# Fitting an antibody Fv to a winged helix protein

The target was a winged helix DNA-binding protein from Candidatus Naiadarchaeales.

Target sequence: MPAKSEKSELEALFFRDKPARLLVHIKKEHRSYASVLSRQINATYAHTKEILDRMHSLGLVTFSKTGRTKYVTLTPVGKDLAEHFEALIFKRMGSK

Starting antibody Fv: VH: EVQLVQSGAEVKKPGESLRISCKGSGYTFTDYYISWVRQMPGKGLEWMGRIDLSNSATNYSPSFQGHVTLSADKSISTAYLQWSSLKASDTAIYYCARSKPQGLLRLDSWGQGTLVTVSS VL: DIQMTQSPSSLSASVGDRVTITCRASQSIEFLLNWYQQKPGKAPKLLIYAAFLLQSGVPSRFSGRLSGTDFTLTISSLQPEDFATYYCQQTDSTPWTFGQGTKVEIK

A model of the two together, with the target as the first chain:
């Protein structure tokens, strides 16, 4: 089993799919916040906030504040999209 | 119930001006962009530009920048596409379509189209 | 400007066939791709947005997929009303370019 083929597939997923991975992580946690998400997608805090702001402007996430923490949750459209990306990731892993 | 109704067909000569209209109903007009899309005879769809109806900000495709003007009259829920000087190559069907900024920018409702014929 | 290249430019199919149309973006557009159907003499109609999501009222035989910059529209069992021209469109960045179209004809 060539290690190069598996590494290349995983690299393409991670480098091309940070927004997709972000949506999937928010879905799994039902709500989250930027510092947790940045670690989960292996991105800087600043870059993660840029992705989240774009997703908000597209109608995929909403922000709410409880105390000093700004939480991120999916909209219904965002959840549907996250489910499609989650199925894609599972399908690729299952087909190896 | 969401409707975009466009003005009727036009027959013009090169060099003439023209303004066609797109009237929205059944929704909050100022929540949306209006895009204009050209379809030349027998050809595909071309995005010409959009106007943000909340603030009248425009964005033009480079192919149409300086050739057309997008505007709106919010008091009558109407967007306009305008040429100051038509060319024969402007012969086409022109569609208006709406998209919501926070609706993934999809063109979810379309006008019926306006045929513009420009010939000498 | 982002180019959207559709293939094939036309195809012939029979009622009940599975039909697949592809659209390739010249650069990453993430999932910001829409599919439209246009019948002769009619305005386009939105089918799919965000690569995957069915517009309200669109039959479930229509589905969308993506892999990198390659996007597909699939009609699982072609119906008589599905003979039309199909367009993809990206909305990642302006200008919001369309593909050149794919005409689906009855065989």
């Amino acid at each position: 089993m060539p290690a190069k083929s598996e590494k290349s597939e995983l690299e393409a997923l991670f480098f091309r799919d940070k927004p997709a991975r972000l949506l999937v992580h928010i879905k799994k946690e039902h709500r989250s916040y930027a510092s947790v998400l940045s670690r989960q997608i292996n991105a800087t805090y600043a870059h993660t906030k840029e992705i989240l702001d774009r997703m908000h402007s597209l109608g995929l996430v909403t922000f709410s504040k409880t105390g000093r923490t700004k939480y991120v949750t999916l909209t219904p459209v965002g959840k549907d999209l996250a489910e499609h990306f989650e199925a894609l990731i599972f399908k690729r892993m299952g087909s190896k | 119930e969401v409707q975009l109704v466009q003005s009727g067909a036009e027959v013009k000569k090169p060099g003439e001006s023209l303004r066609i209209s797109c009237k929205g109903s059944g929704y909050t007009f100022t929540d949306y962009y209006i895009s204009w899309v050209r379809q030349m005879p027998g050809k595909g769809l071309e995005w010409m530009g959009r106007i943000d109806l909340s603030n009248s900000a425009t964005n033009y495709s480079p192919s149409f920048q300086g050739h057309v003007t997008l505007s709106a009259d919010k008091s009558i829920s109407t967007a306009y596409l305008q040429w100051s000087s038509l060319k024969a190559s402007d012969t086409a069907i022109y569609y208006c379509a709406r998209s919501k900024p926070q609706g993934l920018l999809r063109l979810d409702s379309w006008g019926q189209g306006t045929l513009v014929t420009v010939s000498s | 400007d982002i180019q959207m290249t559709q293939s094939p430019s036309s195809l012939s199919a029979s009622v009940g066939d599975r039909v697949t149309i592809t659209c390739r973006a010249s650069q990453s557009i993430e999932f910001l791709l829409n599919w439209y159907q246009q019948k002769p003499g009619k305005a386009p109609k939105l089918l799919i947005y965000a690569a995957f999501l069915l517009q309200s009222g669109v039959p479930s035989r229509f589905s969308g997929r993506l892999s990198g910059t390659d996007f597909t529209l699939t009609i699982s069992s072609l119906q008589p009303e599905d003979f039309a021209t199909y367009y993809c469109q990206q909305t990642d960045s302006t200008p919001w370019t369309f593909g050149q179209g794919t005409k689906v004809e009855i065989k």

The site was a largely helical, hydrophobic surface that included P19, L58, L60, L81, F85 and L88, along with the polar R54, D80 and H84. Antibody residues carry the prefix VH or VL throughout, and residues without one belong to the target. Numbering runs sequentially along each chain and follows no antibody scheme.

At the start, VL F31 and VL F52 lay against the patch around L81 and F85, while VL E30 and VL D92 formed salt bridges with R54. VL L32, VH L104 and VH L105 gathered around L58, with which VH L104 shared a backbone hydrogen bond. All structures and outcomes described here were computed, not measured.

## The light-chain loops and the adjoining framework

Step 1 combined VL F52W with VL S93N. The phenylalanine, in CDR-L2, had touched L81, H84, F85 and L88, while the serine, in CDR-L3, had no steady contact. Next to the starting design, the variant was predicted to bind far worse, and it was discarded. It could not be placed reliably on the target, so a poor fit of the larger indole in these surroundings was only a possibility.

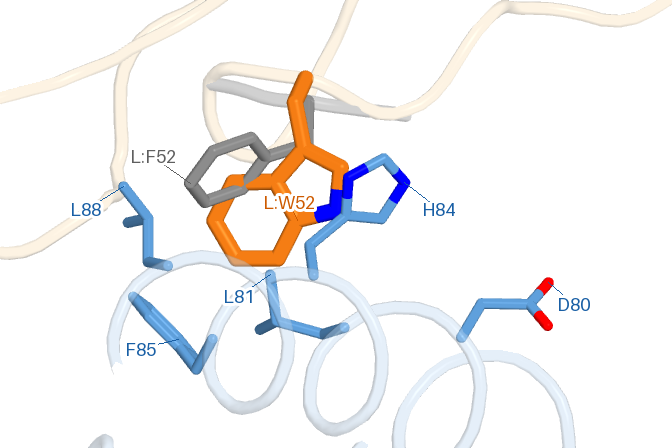
VL F52W is laid onto the earlier pose near L81, H84, F85 and L88, with the old side chain gray, the new one orange and target residues blue. These views use one predicted model apiece and draw its polar contacts as dashes; the text goes by what most predictions agree on, which may be fewer bonds.

Step 2 paired VL S93N with VL E30M, replacing the CDR-L1 glutamate that had touched P19 and paired with R54. The predicted outcome was an improvement, and the variant became the working design. VL M30 kept the P19 contact without the salt bridge, VL F31 gained L23 and M55, and VH L104 lost its packing against L58. Since VL N93 made no steady contact, the likelier explanation was that methionine helped CDR-L1 settle against a nonpolar surface.

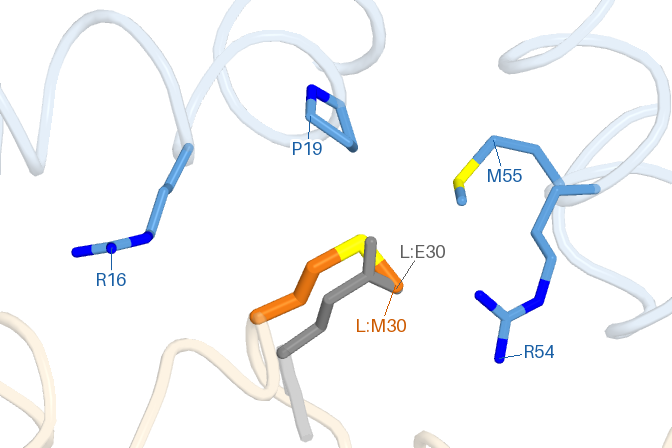
VL E30M is shown with R16, P19, R54 and M55.

In step 3, VL F31Y altered the ring lying among L23, M55, L60, L81 and F85, and VL A50G removed a methyl group that grazed L81. Together they were expected to lower affinity sharply, and neither was kept. No dependable complex emerged. Burying a hydroxyl among nonpolar side chains may have been costly, and glycine may have loosened CDR-L2.

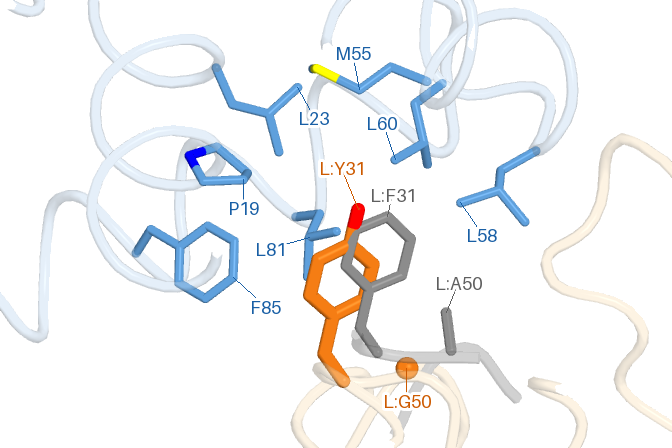
VL F31Y and VL A50G are shown with L23, M55, L60, L81 and F85.

Step 4 introduced VL F31I and VL F52Y, changing both rings that shared L81 and F85. The variant showed a large computed loss in affinity and was set aside. Its position was uncertain, but isoleucine plausibly lacked the reach and flat face of phenylalanine, while tyrosine brought a polar group to a greasy patch.

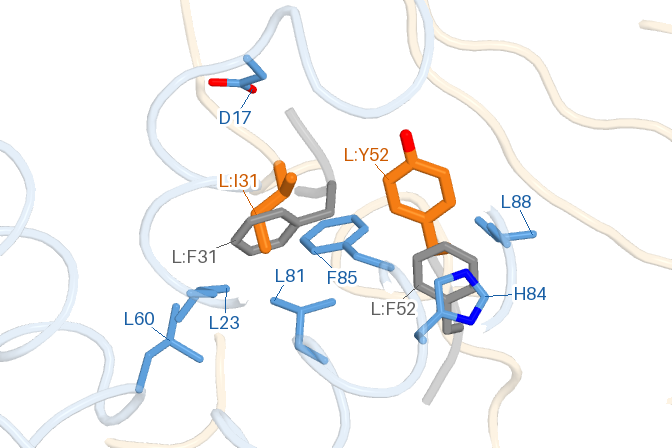
VL F31I and VL F52Y appear beside L23, L60, L81, F85 and L88.

Step 5 joined VL Y49W, at a framework position with no steady contact, to VL F52W, at the ring touching L81, H84, F85 and L88. The modelled hold on the target tightened, and both mutations entered the working design.

The pose shifted. VL W49 took over L81 and H84, while VL W52 kept F85 and L88 and reached F14, D17 and A20. VL M30 gained R54, and VL F31 gained P19 but lost L60. VH L104 met L81 and gave up its hydrogen bond to L58, and VH L105 also left L58. The same VL F52W had fared badly in step 1, which suggested that its value depended on its neighbours, here VL W49 and VL M30.

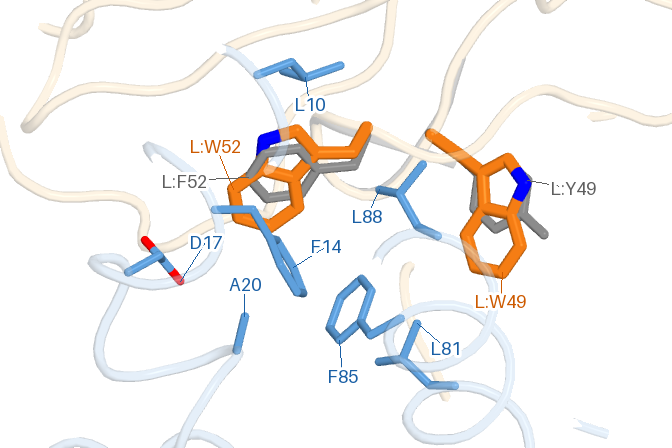
VL F52W and VL Y49W are shown near F14, D17, A20, L81 and F85, with the old binder laid onto the new pose.

## The surface around A20 and F85

Step 6 made VL M30G, VL W52F and VL L53I. The methionine had touched P19 and R54, the tryptophan had bridged A20 and F85, and the leucine had by now come to rest on H84 and F85. Compared with the working design, the variant was predicted to bind much more weakly and was dropped. No trustworthy pose was found, although the smaller side chains at VL 30 and VL 52 probably sacrificed packing.

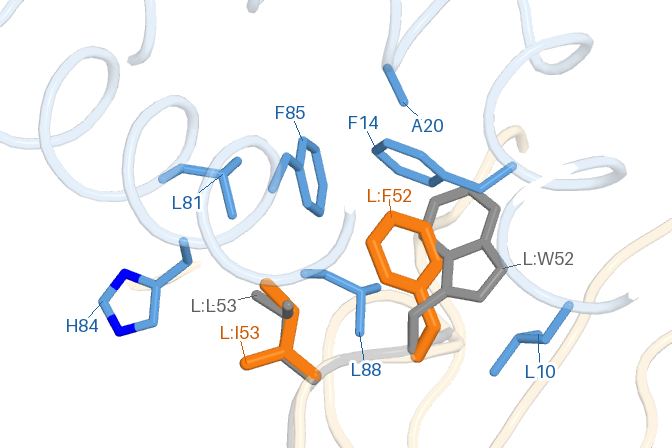
VL W52F and VL L53I are laid onto the earlier pose beside F14, A20, H84 and F85.

Step 7 combined VL F31Y with VL W52F, at rings that both touched A20 and F85. The computed result was a steep decline, so the working design stood. The binding geometry was unresolved. An added hydroxyl at one position and a smaller ring at the other could each have contributed.

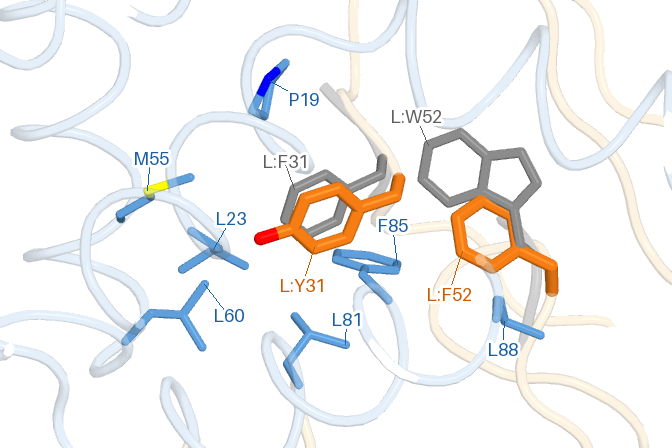
VL F31Y and VL W52F are shown with P19, M55, L81, F85 and L88.

In step 8, VL W52F accompanied VL L53M, changing the neighbours that covered F85 and, respectively, L88 and H84. The pair was expected to reduce affinity greatly and was rejected. Again there was no reliable structure. The recurrence of VL W52F in these losses suggested that the shifted pose relied on the indole, though that mutation was never made alone.

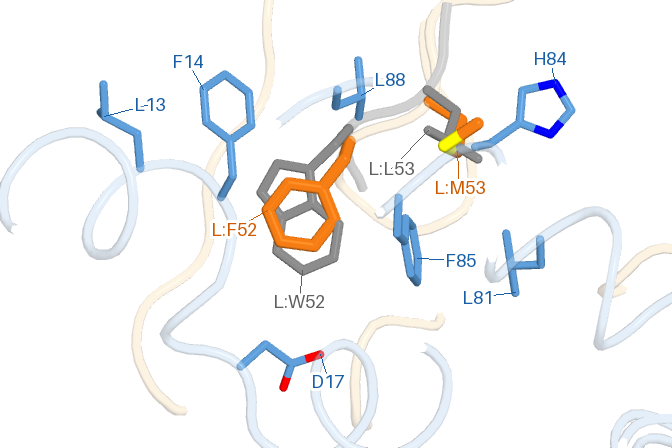
VL W52F and VL L53M appear with F14, D17, H84, F85 and L88.

Step 9 brought together VL F31M, VL A50W and VL L53S, all at residues touching F85. The variant suffered a large predicted loss in affinity and was not retained. It had no well-defined pose. Tryptophan may have crowded the space that alanine had occupied, while methionine gave up an aromatic face and serine a nonpolar one.

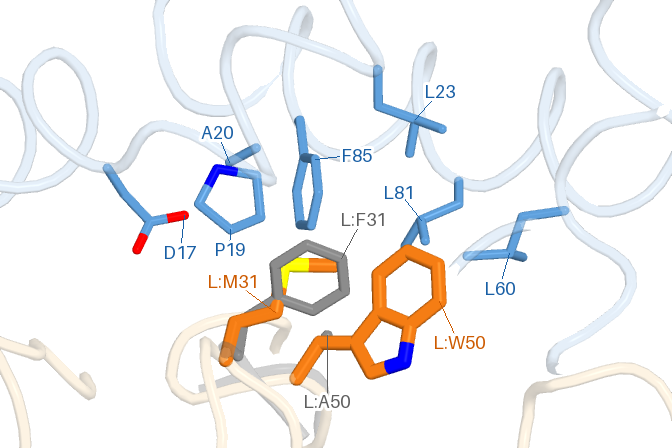
VL F31M and VL A50W are laid onto the earlier pose near P19, A20, L81 and F85.

Step 10 made VL F31W and VL L53K, both beside F85, together with VL D92T, whose aspartate had held R54 by a salt bridge and a backbone hydrogen bond. The modelled grip loosened greatly, and the mutations were discarded. Without a credible complex, crowding by the indole, a charge near F85 and the lost ion pair could not be told apart as causes.

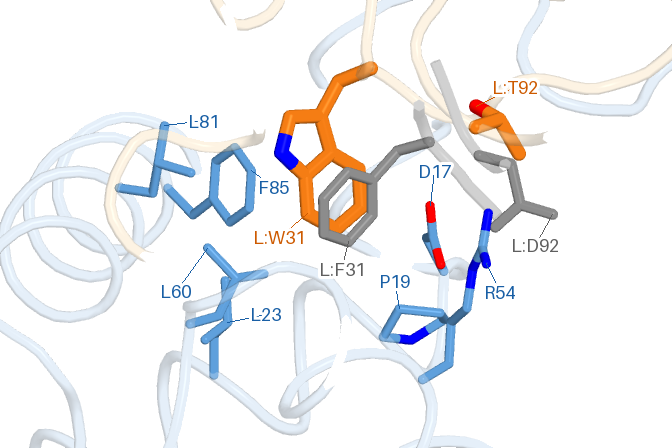
VL F31W and VL D92T are shown with P19, L23, R54, L81 and F85.

## CDR-H3 and the neighbouring light-chain contacts

Step 11 changed CDR-H3 with VH G103M and VH L104H. The glycine had no steady contact, and the leucine had rested against L81. Relative to the working design, predicted binding was far worse, and the variant was dropped. Its placement was unclear. Histidine may have been too polar for L81, or the loop may have needed the backbone freedom of glycine.

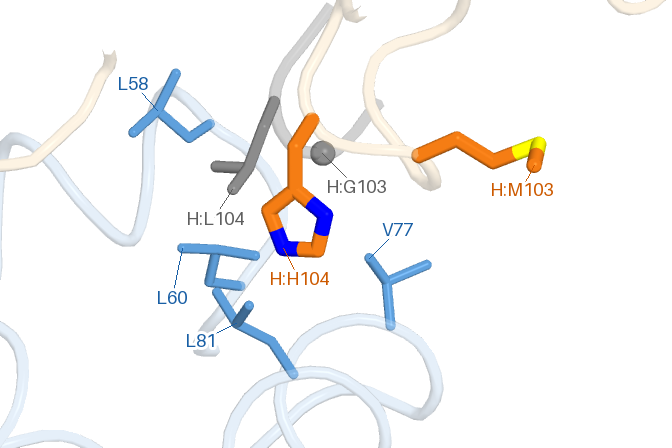
VH L104H and VH G103M are laid onto the earlier pose beside L58, L60, V77 and L81.

Step 12 introduced VL L32F and VL L53T, replacing a leucine against L58 and another against H84 and F85. The outcome was a large computed decline, and neither was carried forward. No firm pose was available, but the rigid ring might have fitted poorly beside L58, and threonine offered less nonpolar surface.

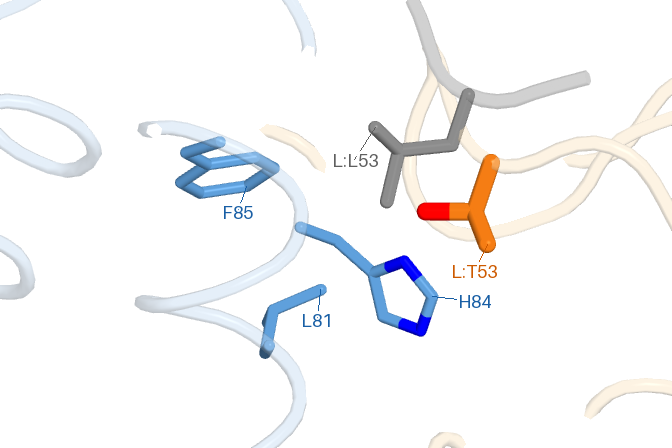
VL L53T is shown with L81, H84 and F85.

In step 13, VL F31V and VL W52Y replaced the rings that together spanned P19, A20, M55, F85 and nearby residues. They were expected to lower affinity severely and were rejected. The variant could not be positioned with confidence. Both replacements were smaller and probably left hydrophobic surface uncovered.

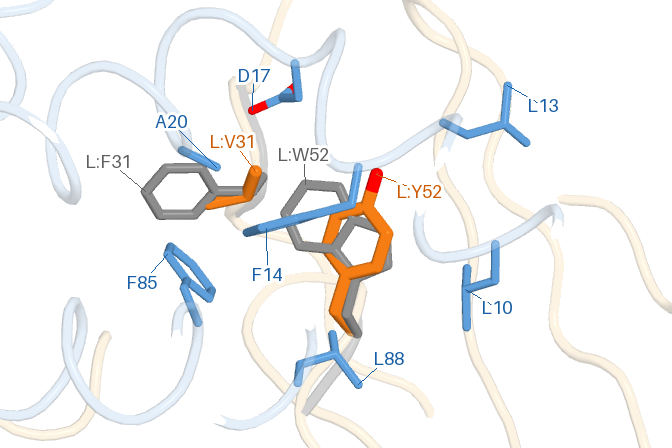
VL W52Y and VL F31V are laid onto the earlier pose near F14, D17, A20, F85 and L88.

Step 14 paired VH G103V, at the glycine without a steady partner, with VL A50P, at the alanine against F85. The variant showed a heavy predicted loss, leaving the working design unchanged. There were no reliable contacts to explain it, although valine and proline both restrict the backbone and might have distorted their loops.

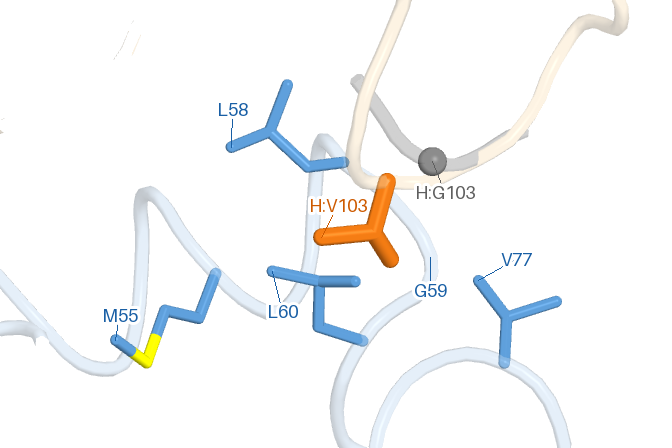
VH G103V is laid onto the earlier pose beside L58, G59, L60 and V77.

Step 15 restored starting residues through VL M30E and VL W52F, where methionine had touched P19 and R54 and tryptophan had reached F14, D17 and A20. The computed hold weakened greatly, and the reversions were abandoned. No convincing pose remained. Apparently VL W49 could not sustain the gain of step 5 without at least one of these partners.

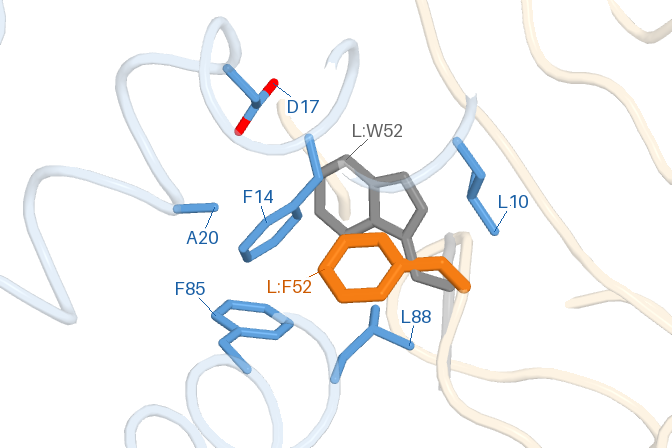
VL W52F is laid onto the earlier pose with F14, D17, A20, F85 and L88.

## CDR-L3 and the region around R54 and L58

Step 16 combined VH L104I, VL F31Y and VL D92T. The leucine had touched L81, the phenylalanine had lain among P19, A20, M55, L81 and F85, and the aspartate had paired with R54. Beside the working design, the variant was predicted to bind worse, and it was not kept.

It adopted a different pose. VL Y31 lay against L10, L58 and V77 and hydrogen-bonded to the L58 backbone. VH I104 touched V77 and L81 and made a backbone hydrogen bond to D80, while VL T92 had no steady partner. The new bonds seemingly did not repay the departure of VL 31 from its hydrophobic seat.

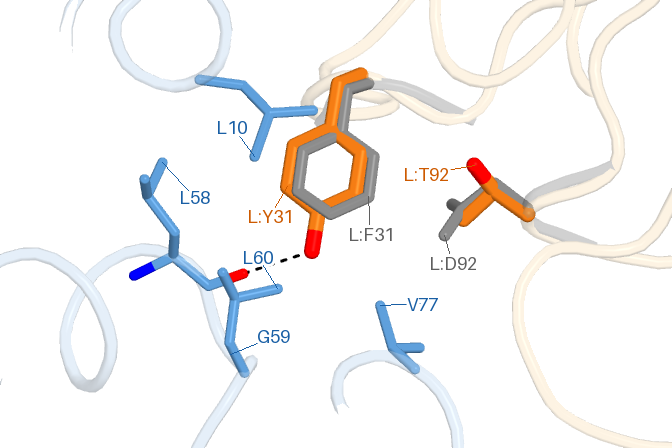
VL F31Y and VL D92T are shown with L10, L58, L60 and V77, with the old binder laid onto the new pose.

Step 17 made VH L104F, VL L53Y and VL T91S. The first leucine had touched L81 and the second H84 and F85, while the threonine had no steady contact. The predicted result was a sharp decline, and the variant was discarded. Its arrangement on the target was uncertain. Aromatic rings may have been too bulky where leucines had fitted.

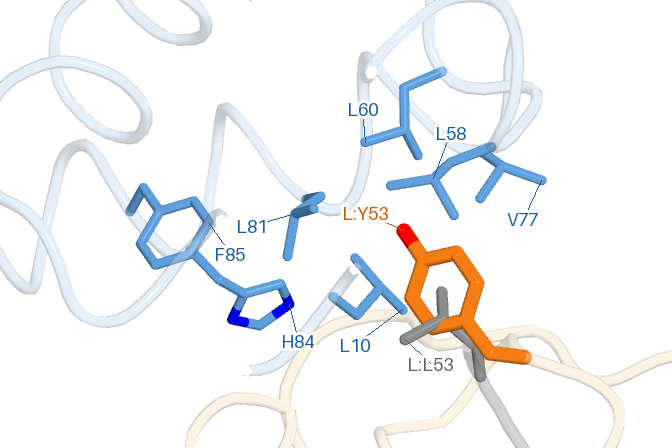
VL L53Y is shown with V77, L81, H84 and F85.

Step 18 introduced VH L105G, VL L32I and VL D92A. VH L105 no longer had a steady contact, VL L32 had touched L58, and VL D92 had paired with R54. The mutations were expected to raise affinity, and all entered the working design.

VL I32 kept L58, VL A92 only brushed R54 and L58, and VH G105 made no steady contact. VL N93, carried since step 2, now hydrogen-bonded to R54. That bond may have offset the lost salt bridge, since exposed ion pairs often contribute little once the cost of shedding water is paid. No single mutation could be credited.

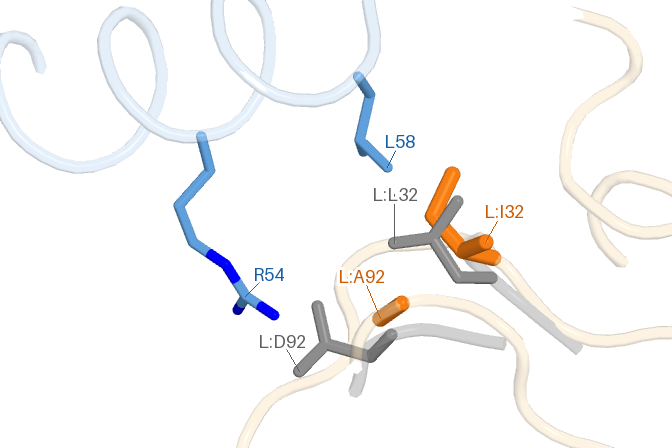
VL D92A and VL L32I are shown with R54 and L58.

## The whole interface

The best design came from step 18 and carried VH L105G and the VL mutations E30M, L32I, Y49W, F52W, D92A and S93N. It was predicted to bind far better than the start, with moderate confidence in its modelled interface.

Final sequence: VH: EVQLVQSGAEVKKPGESLRISCKGSGYTFTDYYISWVRQMPGKGLEWMGRIDLSNSATNYSPSFQGHVTLSADKSISTAYLQWSSLKASDTAIYYCARSKPQGLGRLDSWGQGTLVTVSS VL: DIQMTQSPSSLSASVGDRVTITCRASQSIMFILNWYQQKPGKAPKLLIWAAWLLQSGVPSRFSGRLSGTDFTLTISSLQPEDFATYYCQQTANTPWTFGQGTKVEIK

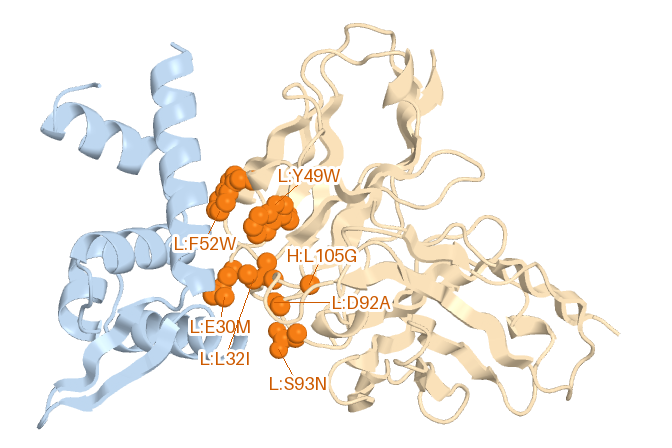
The final complex is shown with the target pale blue, the binder pale orange and the side chains that differ from the start as orange spheres.

The predictions favored an aromatic core supplied by the light chain. Phenylalanine at VL 31 lay among P19, A20, M55, L81 and F85. Tryptophan at VL 52 covered F15, D17, A20, F85 and L88 in the final model, accompanied by tryptophan at VL 49 against L81.

Around that core, they favored small to medium nonpolar side chains: methionine at VL 30 against P19, R54 and M55, isoleucine or leucine at VL 32 against L58, alanine at VL 50 and leucine at VL 53 against F85, and leucine at VH 104 against L60. R54 was served by neutral hydrogen-bonding partners, VL S28 and VL N93, and neither starting salt bridge had to be kept.

The predictions disfavored every variant that replaced VL F31, shrank VL W52, or altered VL A50, VL L53, VH G103 or VH L104. Because mutations always came in groups, these cautions applied most firmly to the combinations tried, and VL F52W showed how differently one mutation could fare in different company.